Q: What is the target?

A: It is a glutaredoxin domain-containing protein from the liverwort Marchantia polymorpha, possibly just one domain of it.

Q: And the site? Here are the sequences, with the nanobody numbered sequentially rather than by an antibody scheme.

Target: MICSKNSENAVVVYSKSWCPYCGRVKSLFRELGVEFLLIELDNLVEEQEVQEALRRLTRQSTVPNIFIGGKHIGGCDDTMDLHRRGQLMPLLTAAGAKISKS

Starting nanobody: QVQLVETGGGLVQPGGSLRLSCTASGFTLSDEIVTWYRQAPGKQRELVAVIMPNPGRTNYTDSVRGRFTISRDNTKNMVYLQMNSLKPEDTAVYYCNVILLDSWGQGTQVTVSS

Folding the sequences together gives this model.
Amino acid sequence: MICSKNSENAVVVYSKSWCPYCGRVKSLFRELGVEFLLIELDNLVEEQEVQEALRRLTRQSTVPNIFIGGKHIGGCDDTMDLHRRGQLMPLLTAAGAKISKS
Amino acid sequence: QVQLVETGGGLVQPGGSLRLSCTASGFTLSDEIVTWYRQAPGKQRELVAVIMPNPGRTNYTDSVRGRFTISRDNTKNMVYLQMNSLKPEDTAVYYCNVILLDSWGQGTQVTVSS
Repeated sequence: MICSKNSENAVVVYSKSWCPYCGRVKSLFRELGVEFLLIELDNLVEEQEVQEALRRLTRQSTVPNIFIGGKHIGGCDDTMDLHRRGQLMPLLTAAGAKISKS
Repeated sequence: QVQLVETGGGLVQPGGSLRLSCTASGFTLSDEIVTWYRQAPGKQRELVAVIMPNPGRTNYTDSVRGRFTISRDNTKNMVYLQMNSLKPEDTAVYYCNVILLDSWGQGTQVTVSS
């Protein structure tokens, strides 16, 4: 599940629907007009299995857990840091992310 | 400690070519997002090219698109910037960067002068 989602989608956000940090990342991507695949872990029957697979794959056990172009980016702070450094948009474009026009 | 080294800079005539190399010590580049930046005198550092690890998608700033090619050779732990049809406005110090580690090299000078 997670390997195919990460490879088939330019941006994947693993989230929990109640999490404020997940909300910040969703808001940033929506503000930038970036399409992303949202997987709300707390809505999955297989939540524990997906979380363990993510932990094994990335060594990150927290949400949000973000992949761009199949590469594990990290969480909320990592994403915001890329944005502040001006590197998030070039990365999204290189990954083939669909970005709404201005 | 993560270290990056850029090589391959030099003096070249307009229309000429150079290939810049970026190599890493202390880690492998094969699974990293690598970016080339350049900084001309009196200007801000600007993005030149980016390469994703797999499937290796690339992107370029408009001023170099079609002239520069970023690539990687995982067997040599290297990322390259092939610069063709060089122009005087390409004169700058060129830096490679590993985005997620915020790791930079010291840069290599490229000078395009008639």

A: The site spans the target's loop residue Gly69, strand residues including Lys71 and Ile73, and a helical region from Leu82 to Ala95. All structures and binding outcomes here are computed, not measured. Each mutant is compared with the reference, the best design so far.

Q: The binder's Asn59, in CDR2, rests against the target's Thr93 and Ala94. With N59R, does the predicted hold change?

A: Yes, it loosens, and no reliable pose emerges. Arginine may be too long for a position so close to the helix.

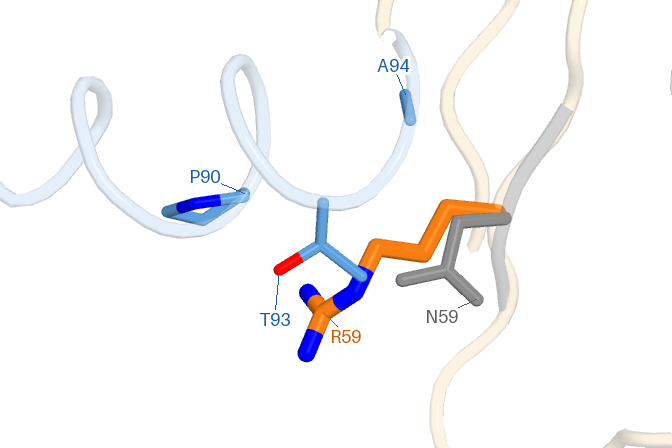
N59R, overlaid on the reference pose near Pro90, Thr93 and Ala94, with the old side chain gray, the new one orange and target residues blue. These views use one predicted model apiece and draw its polar contacts as dashes; only those that persist from model to model count as bonds in the text.

Q: The binder's Met52, in CDR2, contacts Gly69, Leu91, Ala94 and Ala95. Its Ile99, in CDR3, touches Leu82 and Gln87 and makes a backbone hydrogen bond to Arg85. True or false: M52F with I99L binds less well in the model.

A: True, and the pose is uncertain. Both substitutions keep hydrophobic character but alter shape, and either could spoil the fit.

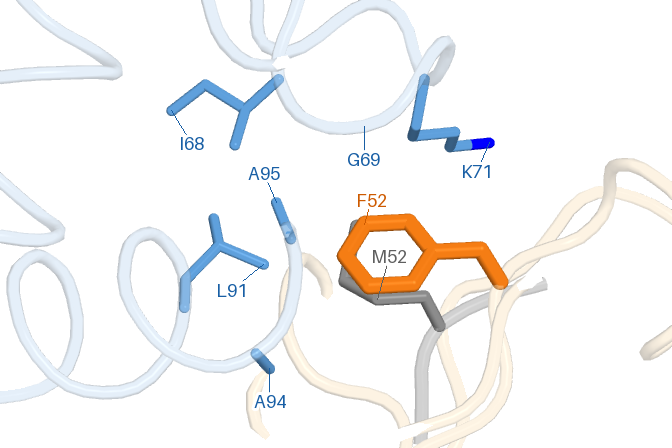
M52F beside the target's Gly69, Leu91, Ala94 and Ala95.

Q: The binder's Val50, in CDR2, sits against Ala94. Is V50W predicted to be a stronger binder?

A: No, weaker, with no dependable placement. The large indole ring probably lacks room against the helix.

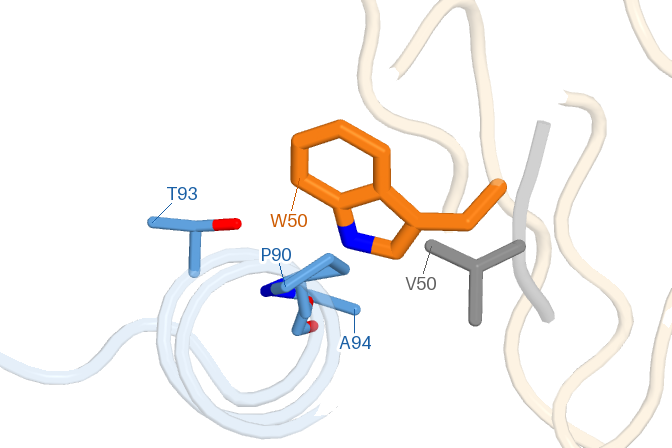
V50W beside the target's Pro90, Thr93 and Ala94.

Q: The binder's Asn97, in CDR3, hydrogen-bonds to Gln87, which Ile99 also touches. Before I order N97D with I99L, is the pair expected to hurt binding?

A: Yes, binding suffers and the pose is unresolved. Aspartate adds charge and removes a hydrogen-bond donor, while leucine moves the branch point. I99L appears in both weakened pairs, but never alone, so its share is unknown.

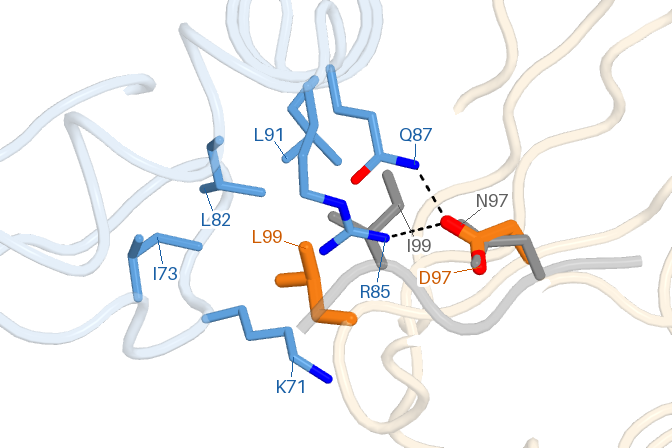
N97D and I99L near the target's Leu82, Arg85 and Gln87.

Q: The binder's Glu32, in CDR1, forms a salt bridge with Lys71. What's the verdict on E32L together with N97S, at Gln87's hydrogen-bond partner?

A: Unfavourable, with weaker predicted binding and no trustworthy pose. Leucine cannot make a salt bridge, and serine may fall short of Gln87, but the effects cannot be separated.

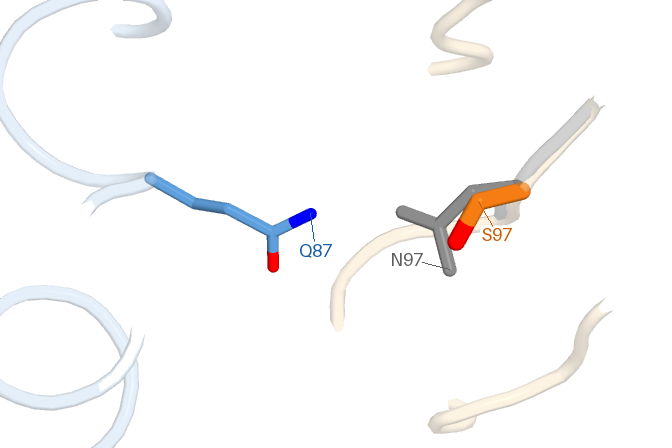
N97S, overlaid on the reference pose near the target's Gln87.

Q: The binder's Asp102, in CDR3, lies against Arg85 and forms a salt bridge with it. Does D102G change the modelled hold?

A: Yes, it weakens, and the binder has no clear placement. Glycine leaves no side chain to meet Arg85 and may also loosen the loop.

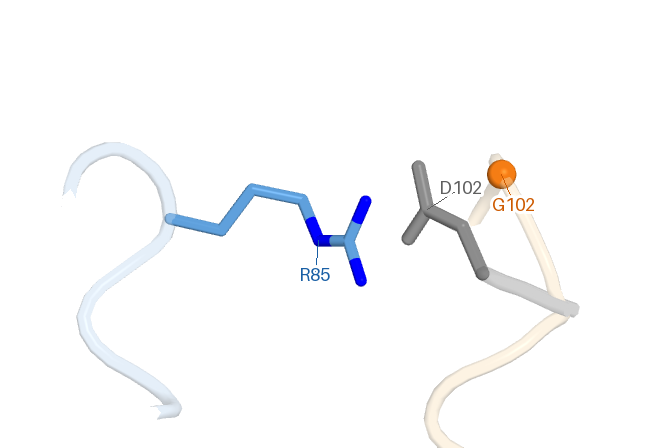
D102G beside the target's Arg85.

Q: The binder's Asp31, in CDR1, meets Lys71 through a salt bridge and a backbone hydrogen bond. Its Leu100, in CDR3, nestles against Lys71, Ile73 and Leu82. True or false: D31E with L100K lowers predicted binding.

A: True, and no convincing pose is found. A lysine on a hydrophobic patch beside the target's own lysine looks unsuitable, though the longer acid at 31 could contribute.

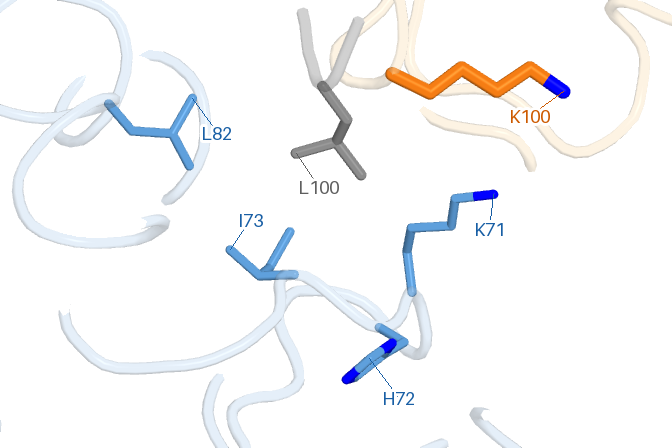
L100K beside the target's Lys71, Ile73 and Leu82.

Q: Back to the binder's Ile99, against Leu82 and Gln87, and Asp102, paired with Arg85. Is I99V with D102N a stronger binder in the model?

A: Yes, stronger, and it becomes the reference. Val99 keeps the backbone bond to Arg85 and the Gln87 contact but leaves Leu82. Asn102 still lies against Arg85, now with a hydrogen bond. Elsewhere, the binder's Glu32 loses its salt bridge, and its Arg57 leaves Ala94 and Gly96. These contacts do not explain the gain, and neither substitution can take sole credit. Given the glycine result, position 102 seems to need a partner for Arg85, though not necessarily a charged one.

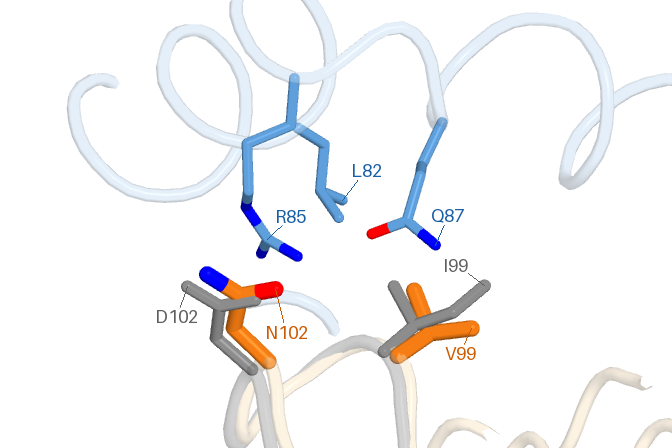
I99V and D102N near the target's Leu82, Arg85 and Gln87.

Q: The binder's Met52 still covers Gly69, Leu91, Ala94 and Ala95. Is ordering M52I expected to cost any binding?

A: No, it is essentially neutral, and methionine stays. Isoleucine reaches the same residues, suggesting that another aliphatic side chain of similar size can serve here.

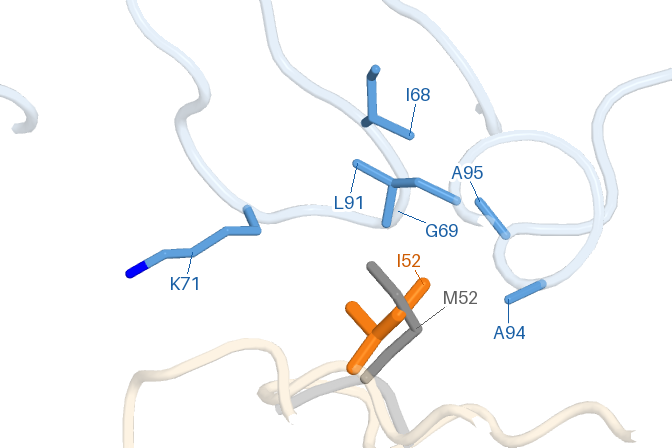
M52I beside the target's Gly69, Leu91, Ala94 and Ala95.

Q: The binder's Ile33, in CDR1, lies against Lys71 and Leu91. What's the verdict on I33L?

A: Very unfavourable, with much weaker predicted binding. Leucine touches the same residues, so the contacts do not account for it. Isoleucine's branching next to the backbone may matter for fit or loop shape.

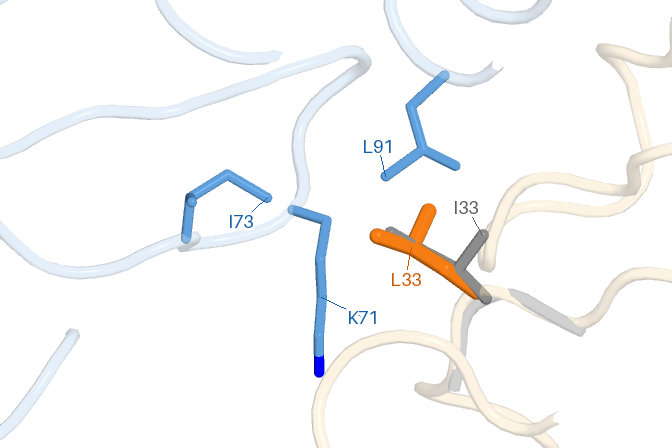
I33L beside the target's Lys71, Ile73 and Leu91.

Q: The binder's Thr35, in CDR1, only grazes Gln87, and its Asn54, in CDR2, just brushes Gly69 and Gly70. With T35Q and N54L, does the predicted hold differ?

A: Yes, it drops sharply, with no reliable pose. Glutamine might crowd the interface, or leucine might disturb the CDR2 turn. Light contact evidently does not guarantee freedom to substitute.

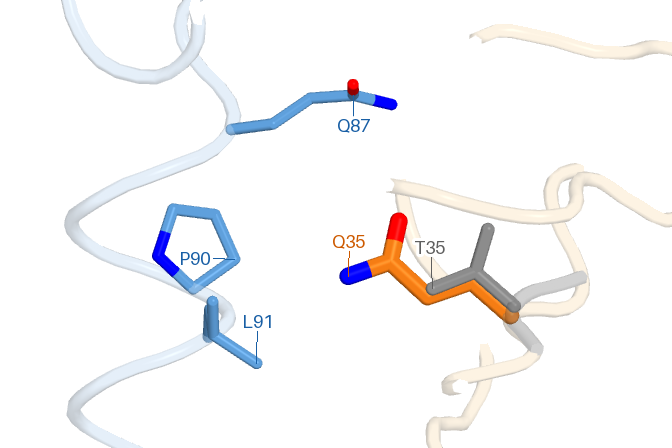
T35Q near the target's Gln87, Pro90 and Leu91.

Q: In the current reference, the binder's Asn59 hydrogen-bonds to the backbone of Thr93 and touches Ala94. True or false: N59S binds less well in the model.

A: False; it binds better and becomes the reference. Ser59 rests on Thr93 and Ala94 without that hydrogen bond. Together with the arginine result, this suggests that a small side chain fits best against the helix.

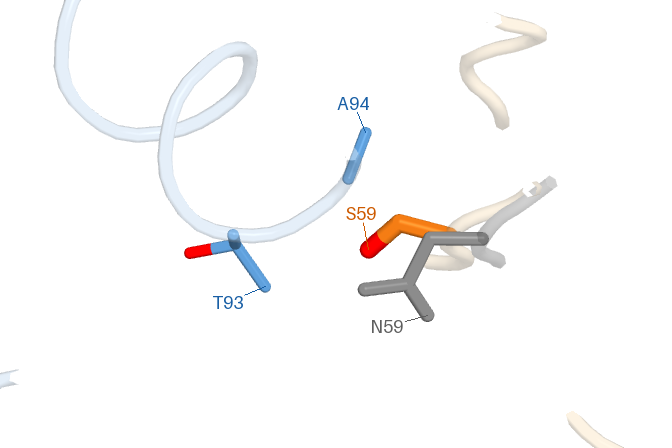
N59S beside the target's Thr93 and Ala94.

Q: The binder's Arg57, in CDR2, now touches just Ala95. Is R57L predicted to be stronger?

A: Yes, stronger, and it is carried forward. Leu57 contacts Gly69 as well as Ala95. The binder's Val50 gains Pro90, Val99 gains Leu91, and Met52 gains Ile68 while leaving Ala95. A compact hydrophobic side chain probably suits this uncharged surface and lets the neighbours settle closer.

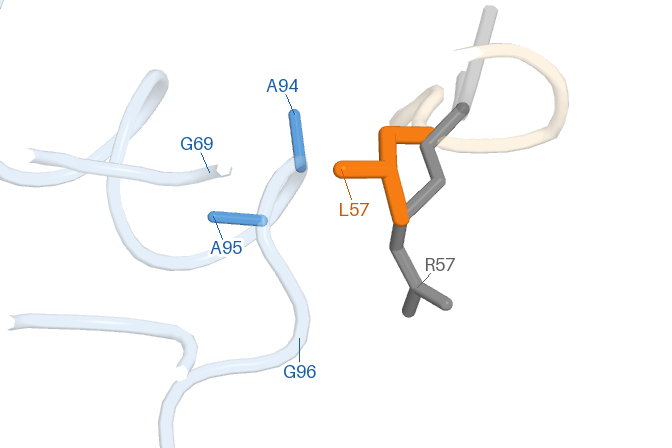
R57L near the target's Gly69, Ala94 and Ala95.

Q: The binder's Ile33 still spans Lys71 and Leu91. Before I order I33T, is it expected to hurt?

A: Yes, binding suffers. Thr33 keeps Leu91 but loses Lys71, although Met52 picks up Gly69 and Ala95. Threonine retains the branching but is smaller and more polar. Taken with leucine, that suggests both isoleucine's shape and its hydrophobic reach matter.

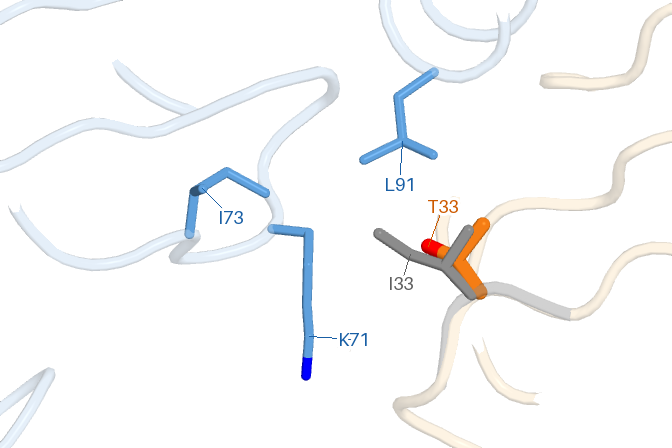
I33T beside the target's Lys71, Ile73 and Leu91.

Q: The binder's Val99 touches Gln87 and Leu91, and both its backbone and Asn102 hydrogen-bond to Arg85. What's the verdict on V99Y with N102S?

A: Strongly unfavourable, with far weaker predicted binding and an unresolved pose. Tyrosine may overfill the space, serine may not reach Arg85, or both.

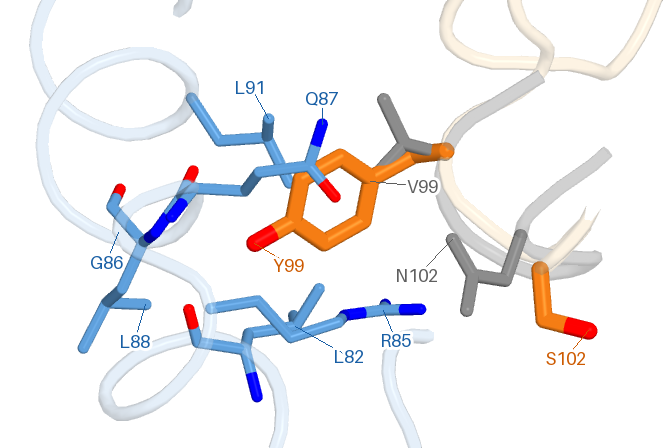
V99Y and N102S, overlaid on the reference pose near the target's Arg85, Gln87 and Leu91.

Q: The binder's Pro53, in CDR2, leans on Lys71, while Asn102 pairs with Arg85. With P53Y and N102Q, does the modelled hold change?

A: Yes, it falls a long way. Tyr53 touches Gly70 instead of Lys71, while Gln102 keeps the hydrogen bond and packing with Arg85. That casts suspicion on replacing proline, which may shape the loop, but neither substitution is tested alone.

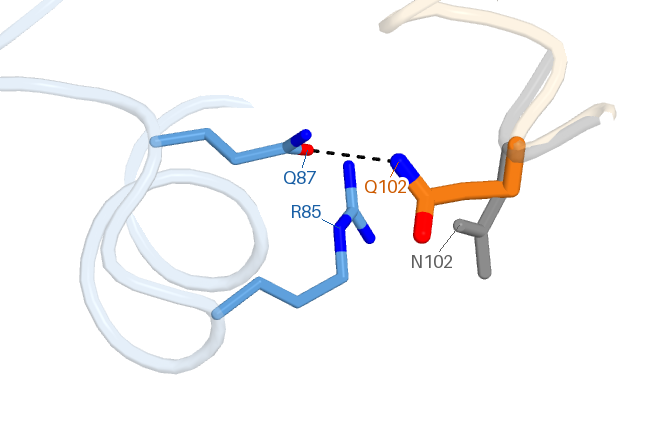
N102Q beside the target's Arg85 and Gln87.

Q: Which design comes out best overall?

A: The one carrying R57L, N59S, I99V and D102N. It has a confidently modelled interface and is predicted to bind far better than the start.

Final nanobody: QVQLVETGGGLVQPGGSLRLSCTASGFTLSDEIVTWYRQAPGKQRELVAVIMPNPGLTSYTDSVRGRFTISRDNTKNMVYLQMNSLKPEDTAVYYCNVVLLNSWGQGTQVTVSS

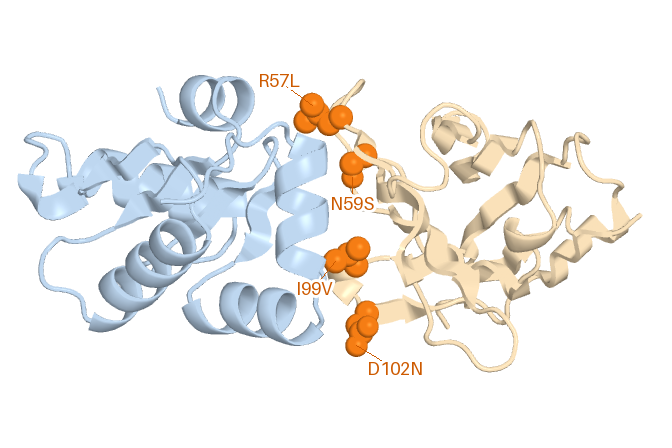
The whole final complex, with the target pale blue, the binder pale orange and side chains that differ from the start as orange spheres.

Q: What does this target want from a binder?

A: The predictions favor closely fitted aliphatic side chains over the target's hydrophobic surface. The binder's Ile33 spans Lys71 and Leu91, and is the position where even a conservative substitution alone costs most. Leu100 covers Lys71, Ile73 and Leu82, while Val99 meets Gln87 and Leu91. Methionine or isoleucine at 52 covers Leu91 and Ala94, with leucine at 57 reaching Gly69 and Ala95. Along the helix, framework Leu47 rests on Pro90, and compact residues are preferred at 50 and 59, namely valine and serine.

Hydrogen bonds complete the modelled interface. The binder's Tyr37 and Asn97 engage Gln87, Asn102 and the Val99 backbone engage Arg85, and Asp31 makes a backbone bond with Lys71, which Pro53 also touches. The best design manages without the starting salt bridges.

The predictions argue against tryptophan at 50, arginine at 59, leucine or threonine at 33, and glycine at 102. Aromatic rings at 52, 53 or 99 and lysine at 100 also look risky, though that evidence comes only from paired substitutions.